The target is a UspA domain-containing protein from Pasteurellaceae.

Target sequence: MTKQQSQKKKVQLNIANMHVLSQLTAAHKATMACARLGLTVLHVRLDGSVPTLEVQHNALTQKWLDTDKAFVYSHMHDATEQLISTAQRMLASCRIIFSFPRSETIH

Starting nanobody, numbered sequentially along the chain: QVQLVESGGGLVQSGDSLRLSCTASGRSISDYEMGWYRQAPGKRRELVADILEDGDTNYADSVKGRFTISRDNTKDTVYLQMNSLKPEDTAVYYCNALNYRTLDDYWGKGTQVTVSS

A model of the two together, with the target as the first chain:
Amino acid sequence: MTKQQSQKKKVQLNIANMHVLSQLTAAHKATMACARLGLTVLHVRLDGSVPTLEVQHNALTQKWLDTDKAFVYSHMHDATEQLISTAQRMLASCRIIFSFPRSETIH
Amino acid sequence: QVQLVESGGGLVQSGDSLRLSCTASGRSISDYEMGWYRQAPGKRRELVADILEDGDTNYADSVKGRFTISRDNTKDTVYLQMNSLKPEDTAVYYCNALNYRTLDDYWGKGTQVTVSS
């Protein structure tokens, strides 16, 4: 085993964790940004290309919808057959999602 | 009350660059999320870029790598540097300011950008 092969193996072990460490760093920054904006973070997921933070829907997230800073990407019915919409935007290099009951008003 | 005035629009050729400015009066923009939107004829208004009060930025996929939003709170001005312009970038560009605490938002009157091939 050459010295170069040993160093390459050690560097790849470090690289294997770099994606997760990068995601944790981004999620931390995004959580701090959410706190500053008055958003409650409910869940954090690290299973995509960037972290996804689920926040509680509030007046600010509604304003993001009204100003086209966030957009709805999913609709589903819950156990009571109420239509639930989920929207997303980017914040601090993370995907922020929030869910809310859908209004049937057409604009 | 905040008044926003855009400037820097015009007619340019494909591949050219333009720099838009949006100057606010009435209040400091330091507490505002600032954004650039555009609306082409027959299309819905779309967010192009936004910048939070702490400097964090977001871009529409169609402009990533070509456009850069920035802010100068000492001049109460937000900028949109538009490089490698394409005919599909032709639109009226609007500035928006959103206070995340009061939820008040304000819009400029817009500036026309036209990119010929």
């Amino acid at each position: 085993m050459t010295k170069q092969q040993s160093q390459k193996k050690k560097v790849q072990l470090n690289i294997a964790n770099m994606h997760v460490l990068s995601q944790l760093t981004a999620a931390h920054k995004a959580t701090m940004a959410c706190a500053r904006l008055g958003l409650t973070v409910l869940h954090v997921r690290l299973d995509g290309s960037v972290p996804t933070l689920e926040v509680q829907h509030n007046a600010l997230t509604q304003k993001w919808l009204d100003t086209d800073k966030a957009f709805v990407y999913s609709h589903m019915h819950d156990a009571t057959e109420q239509l639930i919409s989920t929207a997303q935007r980017m914040l601090a290099s993370c995907r922020i999602i929030f869910s809310f009951p859908r209004s049937e008003t057409i604009h | 009350q905040v008044q926003l005035v855009e400037s820097g629009g015009g007619l340019v050729q494909s591949g050219d660059s333009l720099r838009l400015s949006c100057t606010a009066s009435g209040r400091s923009i330091s507490d505002y999320e600032m954004g650039w939107y555009r609306q082409a004829p027959g299309k819905r208004r779309e967010l192009v870029a936004d910048i939070l009060e702490d400097g964090d930025t977001n871009y529409a996929d169609s402009v990533k790598g070509r456009f850069t939003i920035s802010r100068d709170n000492t001049k109460d001005t937000v900028y949109l540097q538009m490089n490698s312009l394409k005919p599909e970038d032709t639109a009226v560009y609007y500035c928006n300011a959103l206070n995340y605490r009061t939820l008040d938002d304000y819009w400029g009157k817009g500036t026309q950008v036209t990119v010929s091939s």

All structures and outcomes described here are computed predictions, not measurements.

The first step makes the substitutions E33R and L103N, and the predicted interface is far less stable. In the starting binder, Glu33 forms salt bridges with target Lys69 and Arg89, while binder Leu103 rests on target Ala59 and Leu60. The variant cannot be placed reliably, but an arginine facing two positive residues plausibly repels them, and asparagine suits a nonpolar patch poorly. The starting design remains the reference, the best so far.

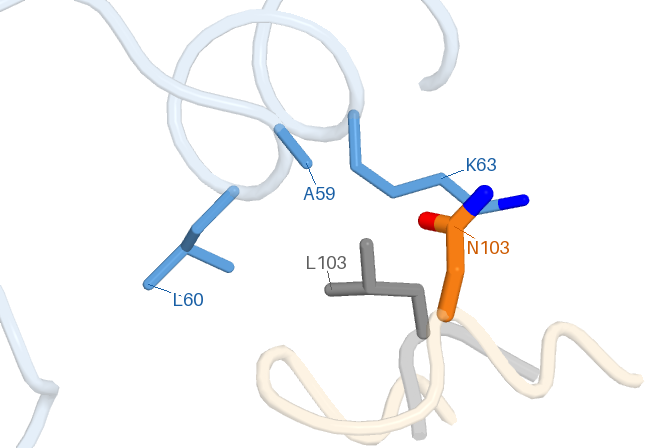
L103N laid onto the reference pose, with the old side chain gray, the new one orange, and target Ala59, Leu60 and Lys63 blue. Each close-up shows one of several predicted models, with close polar atoms joined by dashes; the description keeps to bonds found in a majority of the models.

Step 2 assesses L52F with L103V, and predicted binding is stronger than that of the reference. In the binder's CDR2 loop, Leu52 touches only target Leu91, whereas Phe52 also reaches Leu37 and Arg89. In CDR3, Val103 keeps target Ala59 and Leu60 and trades a backbone hydrogen bond to Lys63 for packing. The broad ring may bury more surface, though neither substitution is tested alone. Both carry forward.

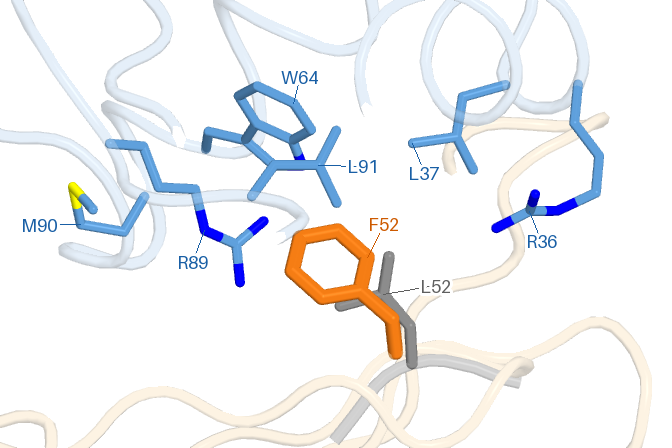
L52F among target Leu37, Arg89 and Leu91.

Step 3 brings E53D, D54G and D56E, probably a gain in predicted affinity. Binder Asp53 keeps the salt bridge to target Arg36 and adds packing, while Gly54 gives up its predecessor's bridge. Binder Glu56 exchanges a hydrogen bond to the target's Ala92 backbone for a bridge to Arg36, and lies against Leu91 and Ala92. Two acids thus still engage the arginine, perhaps with better geometry. This variant becomes the reference.

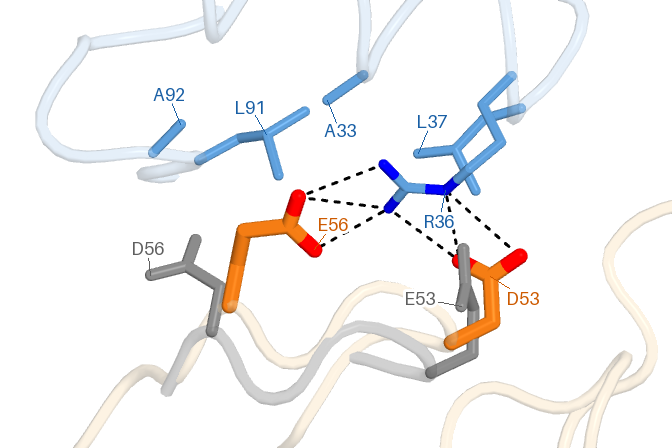
D56E and E53D beside target Arg36, Leu91 and Ala92.

The E33M and Y100I variant of step 4 is dropped, as it is predicted to bind far worse. Binder Met33 holds no lasting contact, where glutamate has its salt bridges and a hydrogen bond to target Trp64. Binder Ile100 only grazes target Leu37, where tyrosine covers Leu37 and Leu60. The whole nanobody shifts, and either loss could be responsible.

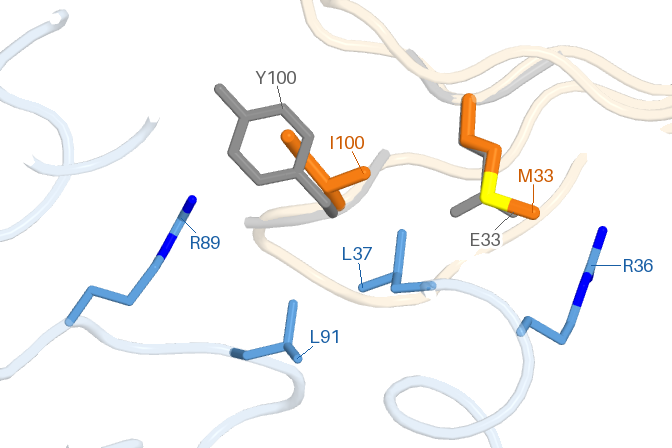
E33M and Y100I near target Leu37 and Arg89, with the old binder laid onto the new pose.

After E33P, D53N and D105G in step 5, the modelled interface is far less stable, and the reference stands. Each substitution removes a binder acid that pairs with the target: Glu33 with Lys69 and Arg89, Asp53 with Arg36, and Asp105 with Lys63. No dependable arrangement emerges, so lost charge pairing is only the likely explanation.

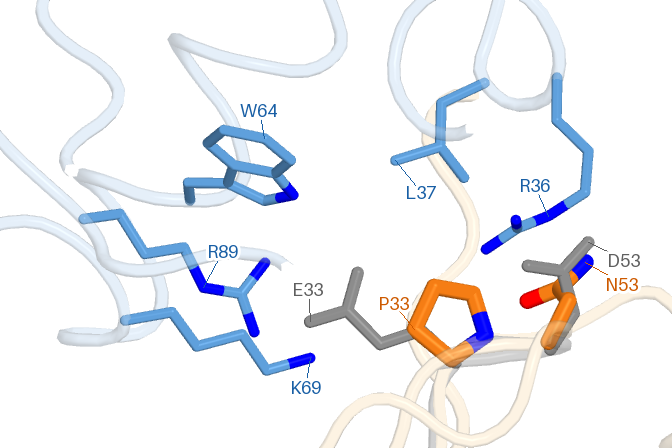
E33P and D53N on the reference pose, near target Arg36, Lys69 and Arg89.

Step 6 examines D53E, E56D and V103L, and predicted binding is on par with the reference, which is retained. Binder Glu53 still bridges to target Arg36, while Asp56 loses that bridge but stays against target Leu91 and Ala92. Binder Leu103 keeps target Ala59 and Leu60 but leaves Lys63. These positions appear to tolerate changes in length when their chemistry is preserved.

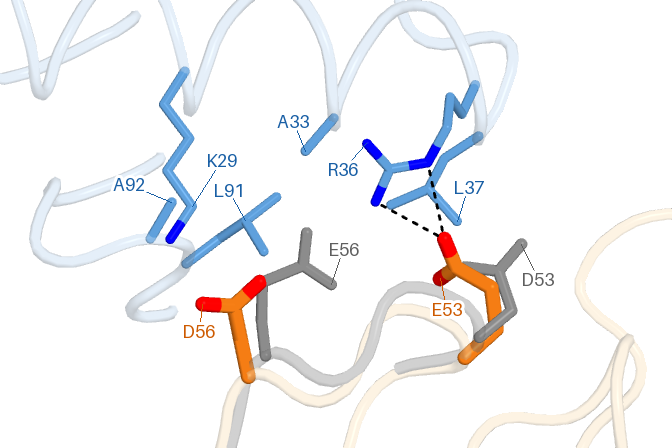
E56D and D53E with target Arg36, Leu91 and Ala92.

Step 7 combines E33D, F52Y and N96Y, and the expected result is a large loss in affinity, so none is kept. The variant has no trustworthy placement. In the binder, a shorter acid at 33 may miss its partners, Tyr52 brings a hydroxyl toward the target's leucines, and bulky Tyr96 replaces an asparagine that hydrogen-bonds to target Lys69.

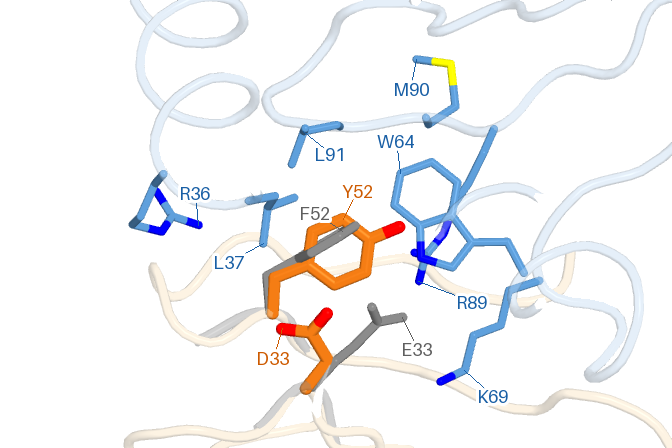
F52Y and E33D on the reference pose, near target Leu37, Lys69, Arg89 and Leu91.

The D50L, N96F and Y100L variant of step 8 is set aside, with far worse predicted binding. Its position on the target is uncertain. In the reference, binder Asp50 and Asn96 are polar partners for target Arg89 and Lys69, a role that hydrocarbon side chains cannot fill. Binder Leu100 may also cover less than the ring it replaces.

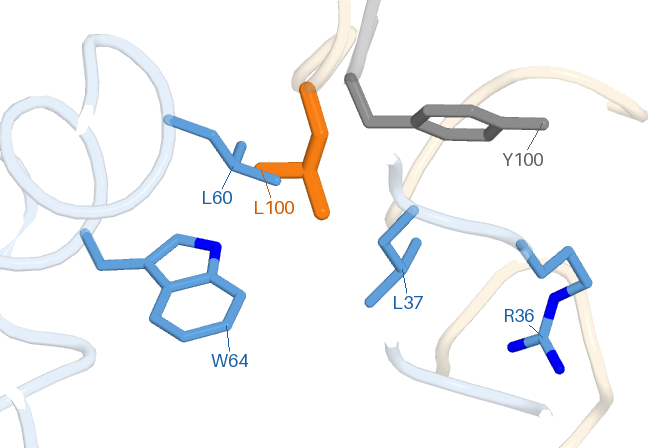
Y100L on the reference pose, beside target Leu37 and Leu60.

With E33D, D53E and V103L in step 9, the computed interface is far less stable, and the reference is unchanged. Binder Glu53 and Leu103 make the same contacts as in step 6, where they are tolerated, but Asp33 loses all steady contact with the target. This suggests that position 33 needs the reach of glutamate as well as its charge.

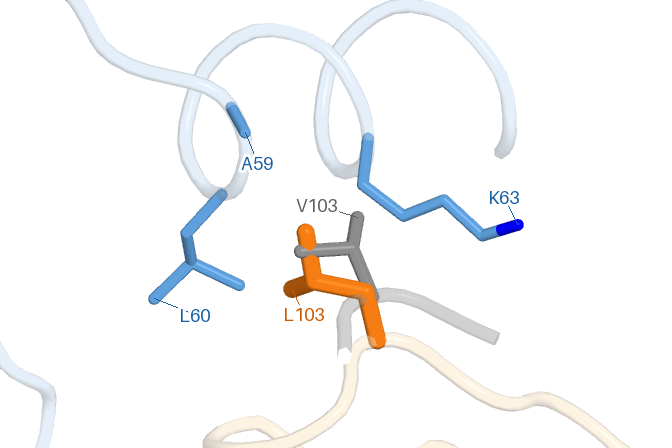
V103L against target Ala59, Leu60 and Lys63.

Step 10 assesses D50L alone, and predicted binding is far weaker than that of the reference. Binder Leu50 leans on target Lys69 but cannot replace the aspartate's salt bridge to Arg89. Framework residues Tyr37 and Leu47 also lose their packing on that lysine, and binder Glu33 its hydrogen bond to target Trp64. The aspartate seems to support a wider network, and it stays.

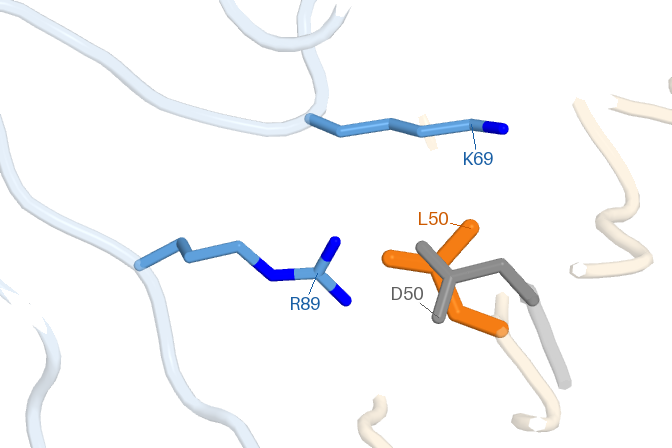
D50L with target Lys69 and Arg89.

Step 11 introduces L98Y and V103E, probably a large loss in modelled affinity, and neither is adopted. In the reference, binder Leu98 and Val103 both lie against target Lys63, and the valine also meets Ala59 and Leu60. The new contacts are unresolved, but tyrosine may crowd the site, and glutamate would put a charge on a nonpolar patch.

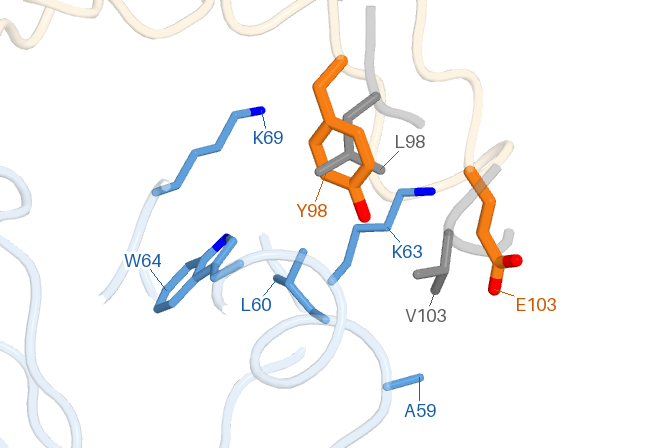
L98Y and V103E near target Ala59, Leu60 and Lys63.

The D105R variant of step 12 is discarded, being predicted to bind far worse. Binder Asp105 forms a salt bridge with target Lys63, and with arginine in its place the nanobody finds no convincing position. This single substitution accounts for the loss, most likely by setting two positive charges side by side.

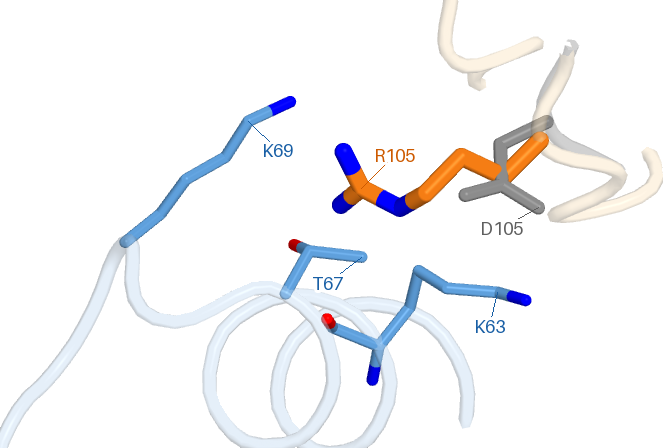
D105R on the reference pose, near target Lys63, Thr67 and Lys69.

After E33D and G54W in step 13, the predicted interface is less stable, so the reference holds. Binder Asp33 only brushes target Leu37 and Lys69. Binder Trp54 spreads over target Ala33, Arg36, Leu37 and Leu91, which glycine cannot do, but binder Glu56 loses its bridge to Arg36. The loss is milder than in step 9, so the new packing may partly offset the shortened acid.

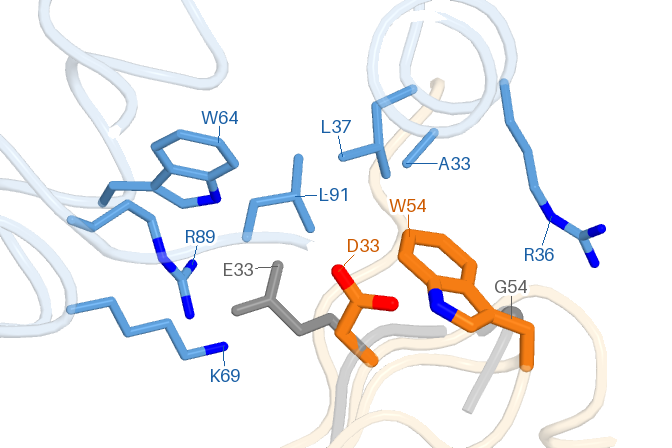
E33D and G54W among target Ala33, Arg36, Leu37, Lys69 and Leu91.

Step 14 examines F52W, E56I and L98Q, and expected binding is far weaker than that of the reference, which remains. No reliable complex is available to explain this. Binder Trp52 may be too large for the site by target Leu37 and Leu91, binder Ile56 cannot pair with target Arg36, and binder Gln98 makes a packing position polar.

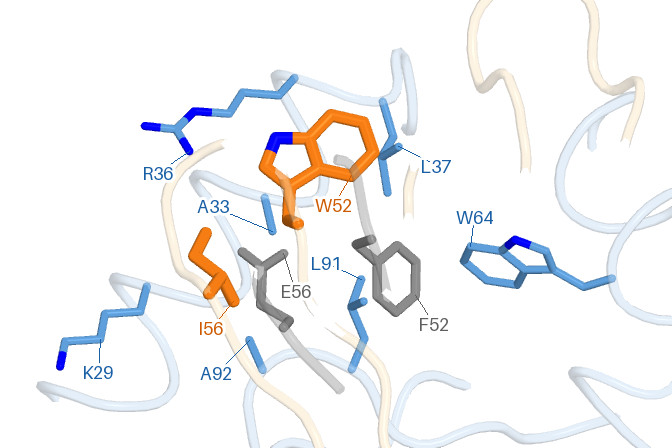
F52W and E56I near target Arg36, Leu37, Leu91 and Ala92.

Step 15 makes E33Y, F52S and Y100L, with a large predicted loss in affinity, and none carries forward. The binding geometry is undetermined. The binder gives up the acid serving target Lys69 and Arg89 along with both rings touching target Leu37, and these effects cannot be separated.

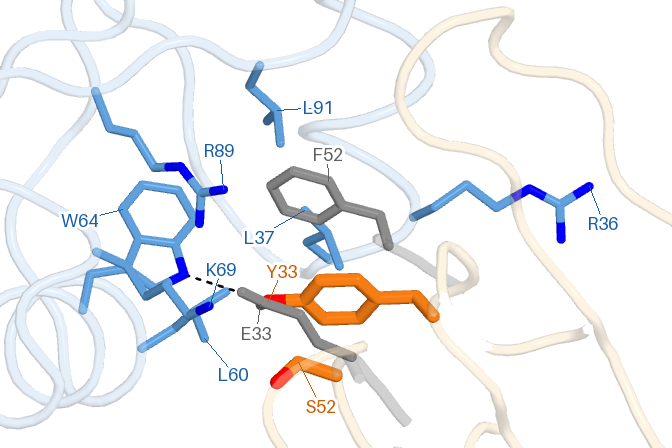
E33Y and F52S near target Leu37, Lys69, Arg89 and Leu91.

The Y100F variant of step 16 is kept as the new reference, since it is predicted to bind better. Binder Phe100 covers target Leu37 and Leu60 just as tyrosine does. Elsewhere, binder Glu33 gains packing on target Trp64, while some contacts with target Lys69 lapse. The contacts do not clearly explain the gain, although shedding a hydroxyl plausibly suits a site between leucines.

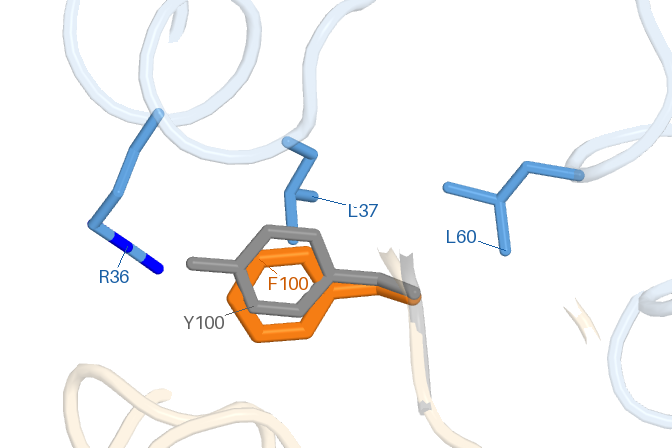
Y100F with target Arg36, Leu37 and Leu60.

With D53N, E56Q and F100L in step 17, the modelled interface is far less stable, and the substitutions are rejected. Binder Asn53 and Gln56 are neutral, so both salt bridges to target Arg36 vanish. Binder Leu100 reaches target Leu37 but no longer Leu60. Lost charge and reduced coverage may both contribute.

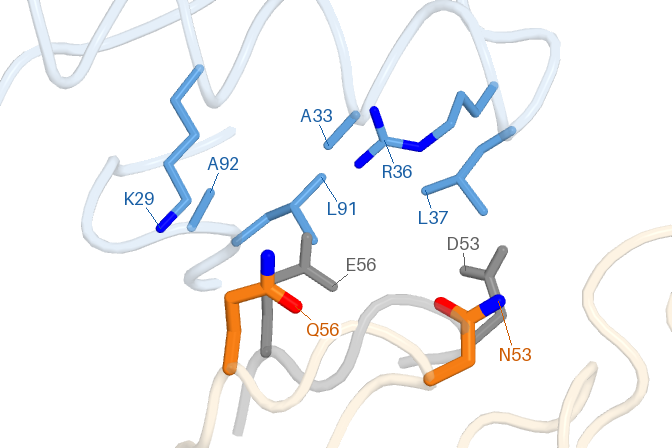
E56Q and D53N beside target Arg36, Leu91 and Ala92.

The best design overall comes from step 16. It carries L52F, E53D, D54G, D56E, Y100F and L103V, and is predicted to bind far better than the starting nanobody, through a confidently modelled interface.

Final sequence: QVQLVESGGGLVQSGDSLRLSCTASGRSISDYEMGWYRQAPGKRRELVADIFDGGETNYADSVKGRFTISRDNTKDTVYLQMNSLKPEDTAVYYCNALNFRTVDDYWGKGTQVTVSS

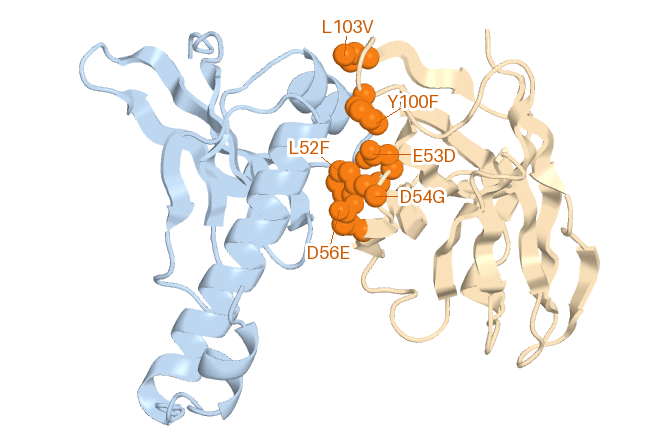
The whole final complex, with the target pale blue, the binder pale orange, and side chains that differ from the start as orange spheres.

Against this target, the predictions favor acids matched to its lysines and arginines. Binder Asp50 pairs with target Arg89, and binder Asp105 with target Lys63, and single substitutions support the importance of both. Binder Glu33 spans target Lys69 and Arg89, and every variant lacking it fares worse, although each has other changes too. Binder positions 53 and 56 suit acids near target Arg36, with some freedom in length.

Around these charges, the predictions favor well-fitted nonpolar groups: binder Phe52 on target Leu37 and Leu91, binder Phe100 on target Leu37 and Leu60, binder Leu98 along target Lys63, and valine or leucine at binder 103 on target Ala59 and Leu60. Binder Tyr37 and Asn58 add hydrogen bonds to the target backbone but are never varied. The changes to avoid are neutralizing or reversing the paired acids and, on the less direct evidence of combined substitutions, shortening Glu33, giving up the rings at 52 and 100, or making 98 and 103 polar.